# Nanobody design against a DUF6930 domain-containing protein

Target, a DUF6930 domain-containing protein from Pseudomonadota: MPIEPSDYAHNEAWLLFQLNEAPVMTEADGDFNAMAIMEVATGMIFGMELVQVSMSGLPEFLSRKLLADAEGQSGSRPQKLFIATEYHADDLVKVAEAMGIEVERVPAKDLSGITQEAREGFAAHVSGGRIQ

Starting nanobody, numbered sequentially along the chain: QVQLVESGGRLVQTGGSLRLSCAASGDIFGLYAMGWFRQAPGKEREFVAAIRPSRGTTYYADSVAGRFTISRDNAKNTVALQMNSLKPEDTAIYYCAAQQFVGLLRVKLYWGQGTQVTVSS

Computed backbone of the complex, before any changes:
Amino acid sequence: MPIEPSDYAHNEAWLLFQLNEAPVMTEADGDFNAMAIMEVATGMIFGMELVQVSMSGLPEFLSRKLLADAEGQSGSRPQKLFIATEYHADDLVKVAEAMGIEVERVPAKDLSGITQEAREGFAAHVSGGRIQ
Amino acid sequence: QVQLVESGGRLVQTGGSLRLSCAASGDIFGLYAMGWFRQAPGKEREFVAAIRPSRGTTYYADSVAGRFTISRDNAKNTVALQMNSLKPEDTAIYYCAAQQFVGLLRVKLYWGQGTQVTVSS
Repeated sequence: MPIEPSDYAHNEAWLLFQLNEAPVMTEADGDFNAMAIMEVATGMIFGMELVQVSMSGLPEFLSRKLLADAEGQSGSRPQKLFIATEYHADDLVKVAEAMGIEVERVPAKDLSGITQEAREGFAAHVSGGRIQ
Repeated sequence: QVQLVESGGRLVQTGGSLRLSCAASGDIFGLYAMGWFRQAPGKEREFVAAIRPSRGTTYYADSVAGRFTISRDNAKNTVALQMNSLKPEDTAIYYCAAQQFVGLLRVKLYWGQGTQVTVSS
């Protein structure tokens, strides 16, 4: 069942998703994925972290930073965090549950609709040449 | 920096309509989302509506769905909130908000100064 913004109150639910379509390439440190937290009801992005493509997911320290930054920007914690079943996020799940956030795994296809414009917006931002 | 300027707040009667406007200016590169929040006296700020720049997808709080319409003028980087069937419960300061991608590591949130909407019975 696709995740629908209208089914959620503000800050009731967040989701974790990969913001970039193509790897973010660097000269010195290899390629990265940008992992982001979206607030479901508004589609606003409250947290973002780079993780190396070679890693199998978000390590604990980035998971802690990502969730803490999102809480700081949004002003509160959600009741629920959606994560694609296909994304390896064991450390993030542990951190979220320790914060009292219920994690719910959903098929990636159920997140694609709500995240599509954010991914397009980030791609346009990256291609605009302001990132070196 | 992005600057947000709201306009259009005023006193209206219950059942009336009002159109708010918000213009974004400054370094608008990477601007991702624009929307409206409101805060009534003694209450926490609450989400009202948001719109995306690319496809124009809209998001609404349950309390305003069907009565309020958010729209965007891409050429002017302006969003508007058409408020119909206004109720006394809609009385609040309405704040424009925007998010901007900055570099690879940040999304910044900006707020306007607010515009007062008062709905009388």

All structures and changes in binding came from prediction, not measurement.

1. Engineered into the starting nanobody, F29→V/Q99→L greatly loosened predicted binding. F29 in CDR1 had rested on target H125 and G128, while Q99 in CDR3 lay against target M44 and hydrogen-bonded to the backbone of I45. The variant could not be placed reliably on the target, and the effects of the two changes could not be separated. The starting design remained the incumbent.

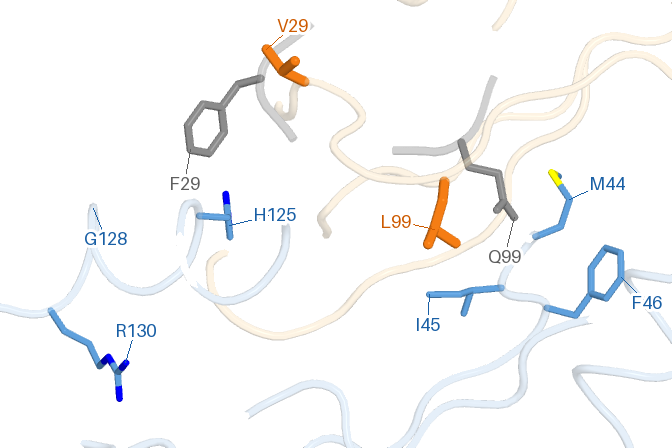
Q99→L and F29→V near target M44, I45, H125 and G128, with old side chains gray, new ones orange and target residues blue. In every panel, a dashed line is a polar contact in that particular model; the discussion ignores those that don't recur across predictions.

2. Against the incumbent, S54→R/L105→S was predicted to make a better binder. In CDR2, S54 had hydrogen-bonded to target E117. Arginine made a backbone hydrogen bond there and lay along both E117 and E120, an acidic patch that plausibly suited its positive charge. In CDR3, serine kept leucine's contact with target L50, while binder L109 lost contact with target M44. Neither change was tested alone, and both were carried forward.

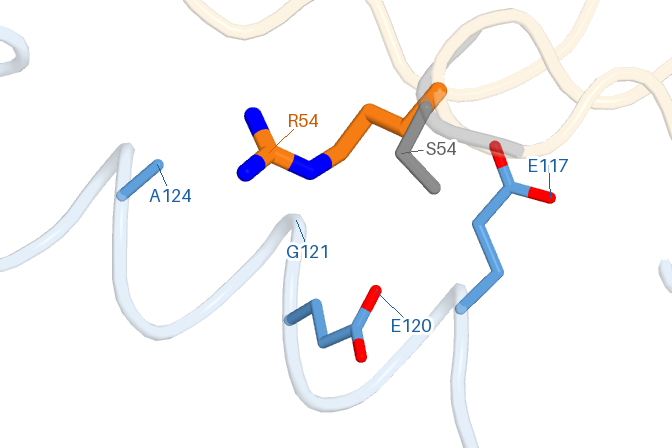
S54→R beside target E117 and E120.

3. With Y32→G, the nanobody was expected to bind less readily. This CDR1 tyrosine had hydrogen-bonded to the backbone of target G43 and covered I45 and A118, whereas glycine made no lasting contact. A new salt bridge from binder R54 to target E120 apparently could not make up for the missing side chain. The incumbent stayed.

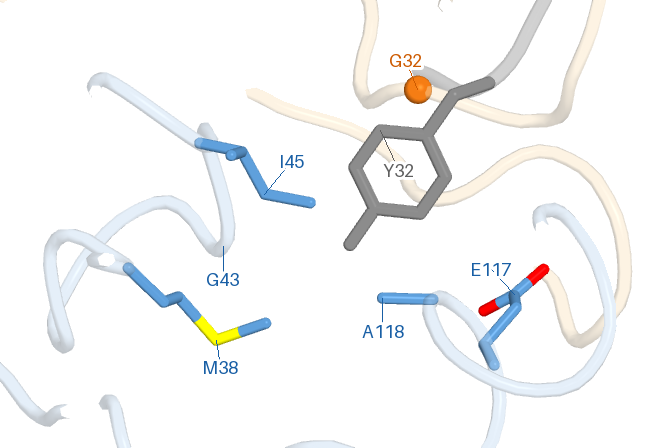
Y32→G near target G43, I45 and A118.

4. Variant F101→A/V107→L gave a large loss in predicted affinity. In CDR3, F101 had filled a mostly hydrophobic pocket formed by target L19, I45, M48, G121, F122 and H125, and V107 had touched target I45. No dependable model of the complex emerged. Emptying the pocket was a likely cause, though the change at 107 may have contributed. Both were dropped.

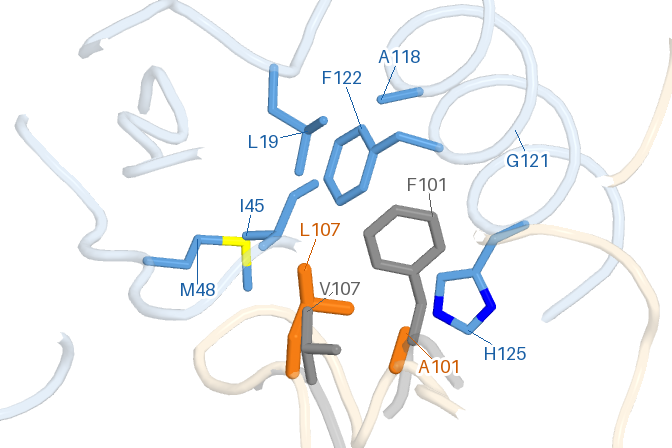
F101→A and V107→L among target L19, I45, M48, F122 and H125.

5. V107→A essentially moved predicted binding neither way. Alanine still reached target I45, as valine had, and binder L109 regained its contact with target M44. A small nonpolar side chain seemed sufficient here, but the incumbent kept its valine.

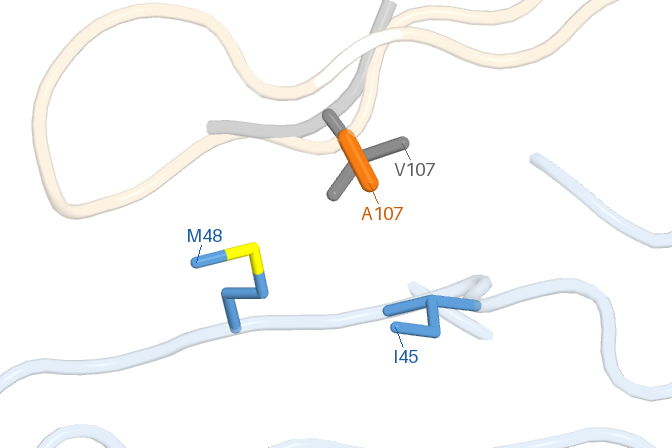
V107→A next to target I45 and M48.

6. Owing to F29→T/G103→Q, the modelled complex weakened. Threonine gave up the contacts that F29 had made with target H125, G128 and G129. In CDR3, glutamine retained glycine's backbone hydrogen bond to target H125. Although the visible loss was at 29, replacing a glycine can also restrict a loop's shape, so either change could have been responsible. Neither was kept.

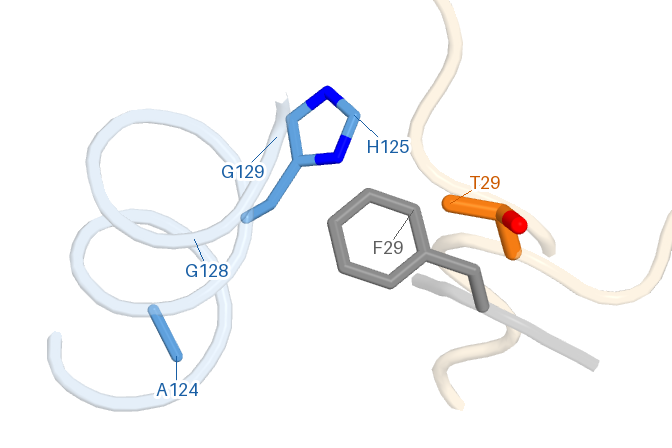
F29→T near target H125, G128 and G129.

7. Introduced into the incumbent, F29→Y preserved predicted binding. Where phenylalanine had leaned on target H125, G128 and G129, tyrosine touched H125 and R130 and hydrogen-bonded to the backbones of A124, H125 and G128. The extra bonds brought no clear benefit, perhaps because they only replaced bonds to water. F29 was retained.

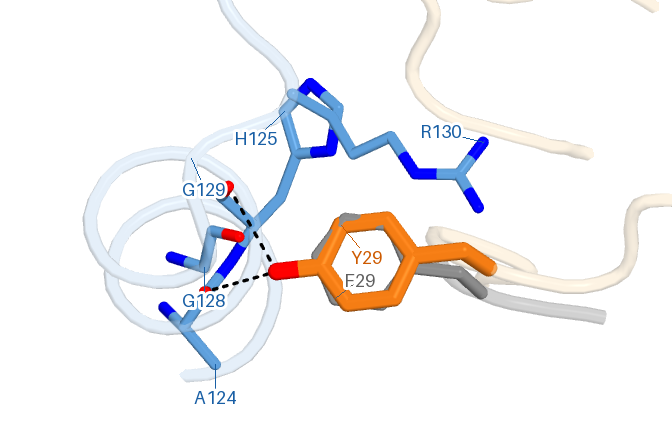
F29→Y with target A124, H125, G128 and R130.

8. Compared with the incumbent, R52→T was predicted to yield a better binder. The CDR2 arginine had lain against target G43 and E117 and hydrogen-bonded to the backbone of I114. Threonine stayed against target E117 and hydrogen-bonded to it directly. Binder Y32 also gained contact with target E117, and binder L109 with target M44, suggesting that the shorter side chain let the surfaces settle closer together. This design became the incumbent.

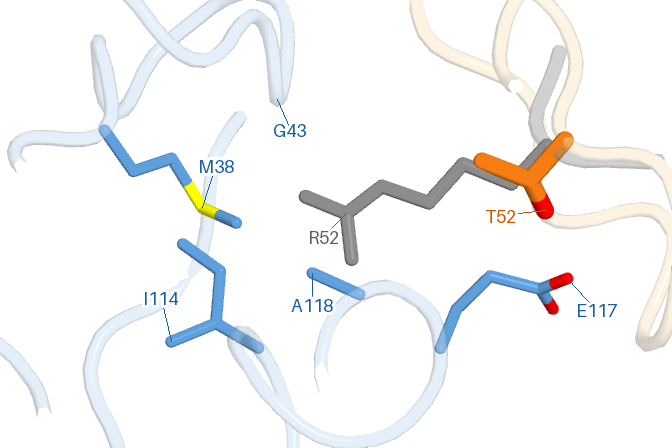
R52→T near target G43, I114 and E117.

9. Carrying F101→L/L104→E, the nanobody was expected to bind far less readily. Of the pocket that F101 had filled, leucine reached only target H125. Nearby in CDR3, L104 had touched target V24, L50 and I131, and glutamate kept only V24. The salt bridge from binder D27 to target R130 also disappeared, as did the contact of binder L109 with target M44. Both changes reduced hydrophobic contact and could have shared the blame. The incumbent stood.

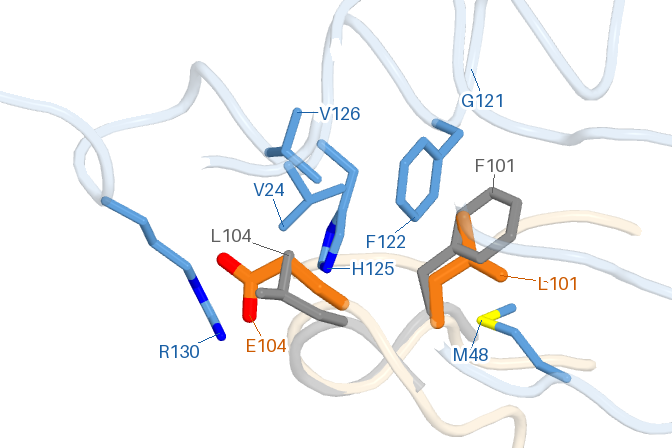
L104→E and F101→L near target V24, M48, F122 and H125.

10. Variant D27→A/F101→L showed a steep drop in predicted affinity. Alanine removed the CDR1 salt bridge to target R130. Leucine touched target M48, F122 and H125 but missed L19, I45 and G121. Surrounding contacts shifted too: binder L31 and L104 met target F122, while binder F29 left target G128 and R130. The recurrence of F101→L in two large losses pointed to the missing ring, without isolating it. Both changes were discarded.

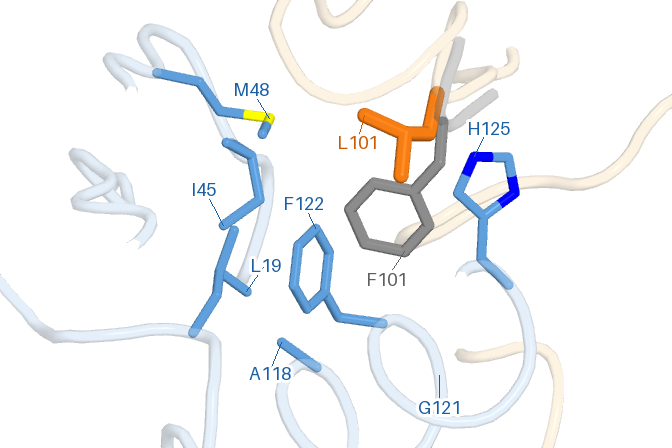
F101→L among target L19, I45, M48, F122 and H125.

11. In effect, L104→R left computed binding where it was. Arginine kept leucine's contacts with target V24 and I131, exchanged L50 for V126, and hydrogen-bonded to the backbone of M25. Its long aliphatic stem probably stood in for leucine. Binder F101 meanwhile lost touch with target L19 and M48, so gains and losses may have cancelled. L104 stayed.

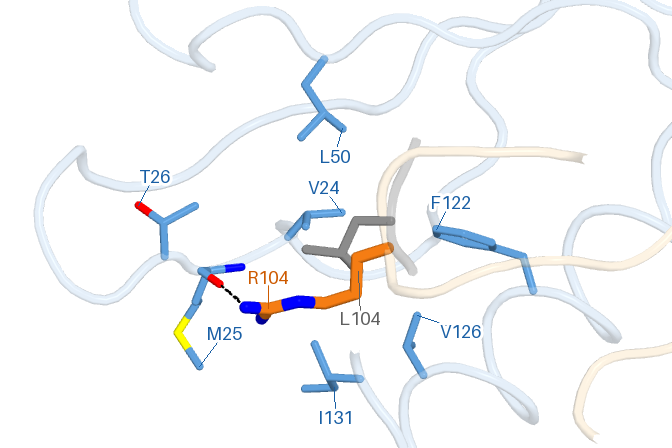
L104→R beside target V24, M25, L50, V126 and I131.

12. As a result of G103→Y, the predicted complex weakened. The backbone hydrogen bond to target H125 survived and the ring reached target Q132, but binder F101 lost contact with target M48. A bulky residue may have distorted the loop that positions F101, which would also fit the earlier loss involving G103→Q. Glycine was retained.

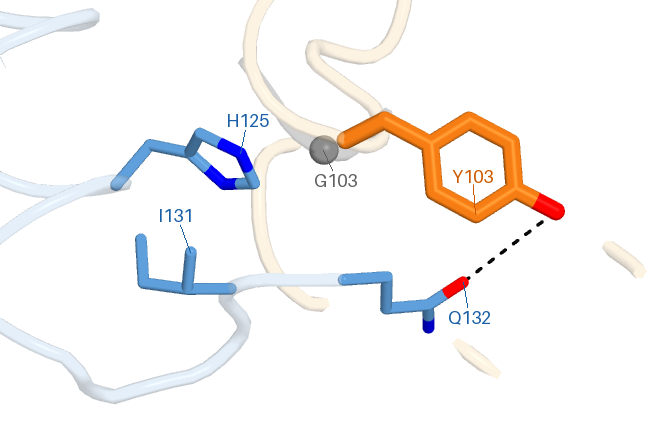
G103→Y near target H125, I131 and Q132.

13. Built into the incumbent, F29→I/S105→A maintained predicted binding. Isoleucine held none of F29's contacts with target H125, G128 and R130, while alanine touched target L50 as serine had. Binder Y32 gained a hydrogen bond to the backbone of target A118. Unless its loss was being offset, the ring at 29 mattered little, which shifted suspicion toward Q99→L in design 1 and G103→Q in design 6. The incumbent was unchanged.

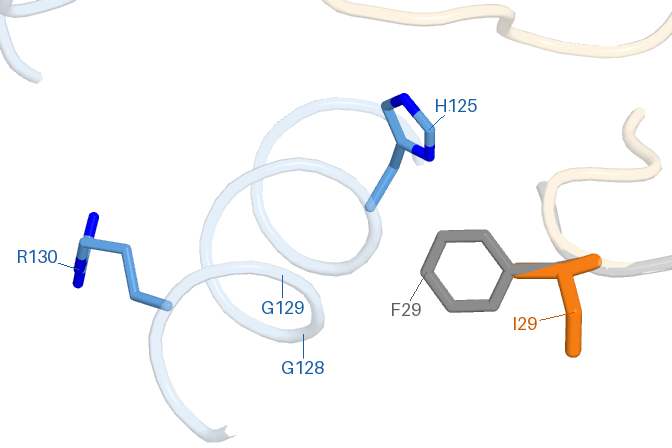
F29→I beside target H125, G128 and R130.

14. Relative to the incumbent, A33→Y/L109→T was predicted to produce a better binder. A33 in CDR1 had made no consistent contact, whereas tyrosine lay across the target loop of T42, G43 and M44 and hydrogen-bonded to the T42 backbone. In CDR3, threonine only grazed target M44, where leucine had rested. Binder R55 also gained contact with target E120. Covering the loop seemed the likelier source of the gain, though the changes were only tested together. Both entered the incumbent.

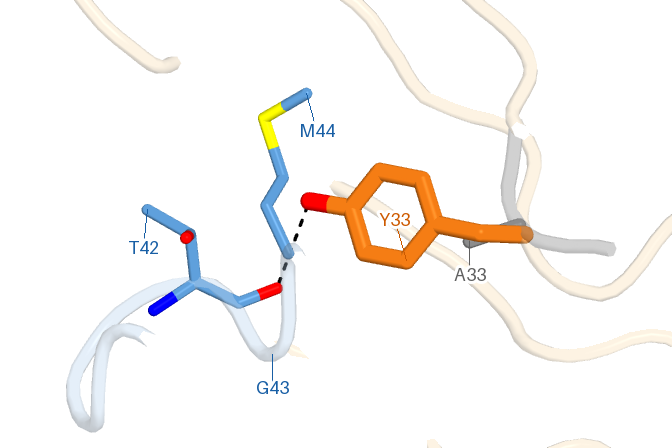
A33→Y next to target T42, G43 and M44.

15. With T52→V, the nanobody was expected to bind much as before. Valine, similar in shape to threonine, still touched target E117 but could not hydrogen-bond to it, and binder T57 took over that role. This suggested that compact size mattered more at 52 than the hydroxyl. T52 was kept.

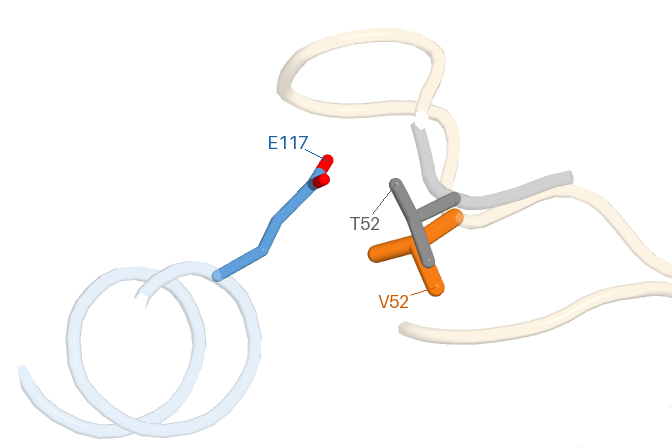
T52→V beside target E117.

16. Variant D27→A/Y59→G brought a loss in predicted affinity. Alanine again broke the salt bridge to target R130, and glycine in CDR2 lost the tyrosine's contacts with target P5, T42 and G43. Binder Y32 also lost its hydrogen bond to target G43, hinting that the tyrosines around this loop supported one another. The cost could not be assigned to either change alone, and neither was adopted.

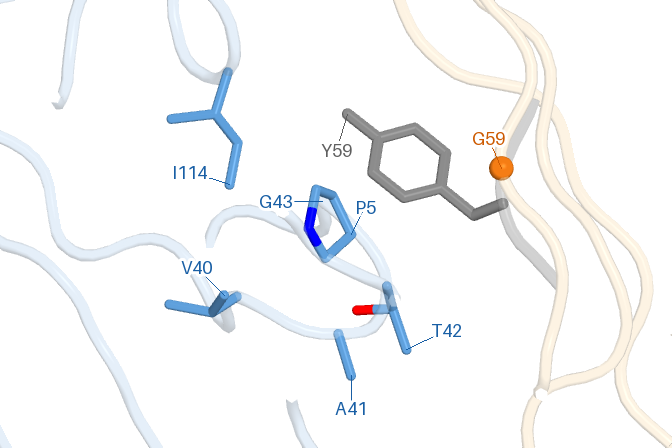
Y59→G near target P5, T42 and G43.

17. Put simply, F29→L/F101→I pushed predicted binding sharply downward. Leucine lost F29's contact with target R130, and isoleucine reached only F122 in the target pocket. Since position 29 had tolerated an aliphatic residue in design 13, the likelier cause was that a branched side chain at 101 could not fill the space of a flat ring. The incumbent stayed.

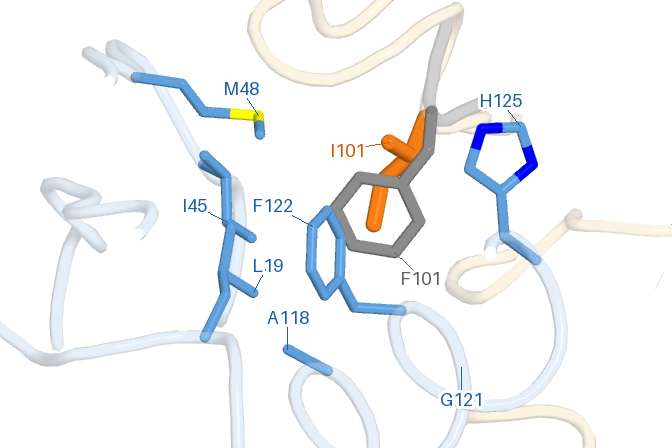
F101→I among target L19, I45, M48, F122 and H125.

18. Following Y32→G/F101→Y, the modelled complex remained about as strong as before. Glycine gave up Y32's contacts with target G43, I45, E117 and A118. Tyrosine at 101 kept all of phenylalanine's pocket contacts and added a hydrogen bond to the backbone of target A118. Because Y32→G alone had been costly in design 3, either this bond or the Y33 acquired since then may have compensated. Neither change was carried forward.

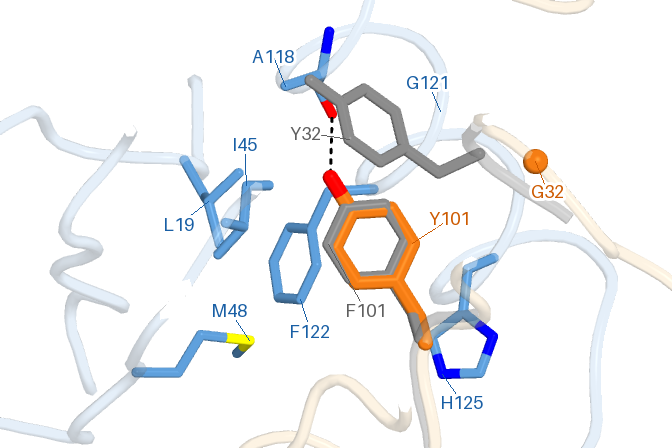
F101→Y and Y32→G near target I45, M48, A118, F122 and H125.

The best design overall was design 14, which carried A33→Y/R52→T/S54→R/L105→S/L109→T. It was predicted to bind far better than the starting nanobody, and its interface was modelled with confidence.

Final sequence: QVQLVESGGRLVQTGGSLRLSCAASGDIFGLYYMGWFRQAPGKEREFVAAITPRRGTTYYADSVAGRFTISRDNAKNTVALQMNSLKPEDTAIYYCAAQQFVGLSRVKTYWGQGTQVTVSS

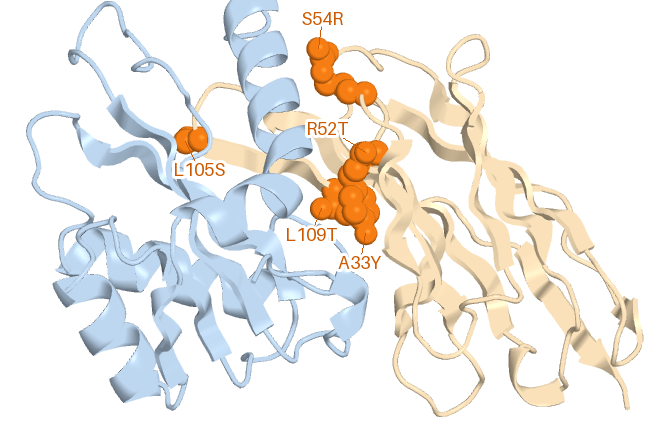
The whole final complex, with the target pale blue, the binder pale orange and side chains that differ from the start as orange spheres.

The predictions favored an aromatic ring at binder position 101, seated in the target pocket of L19, I45, M48, G121, F122 and H125. Phenylalanine filled it, as did tyrosine in one paired design. Around this anchor they favored glycine at 103 and a side chain with substantial nonpolar length, leucine or arginine, at 104. Binder Q99, bonded to the backbone of target I45, was probably worth keeping.

On and around the target loop from T42 to M44, the favored design used tyrosines at binder positions 32, 33 and 59, with the first two also bonding to the target backbone. Facing the acidic target residues E117 and E120, it used a compact residue at 52, where threonine and valine served about equally, and arginines at 54 and 55. Binder positions 29, 105 and 107 appeared more tolerant, and the value of the salt bridge from binder D27 to target R130 was never isolated.

The predictions argued against alanine, leucine or isoleucine at 101, bulk at 103, arginine at 52, and removing the tyrosines at 32 or 59 without compensation. Leucine at 99 and glutamate at 104 were also suspect, though each appeared only alongside another change.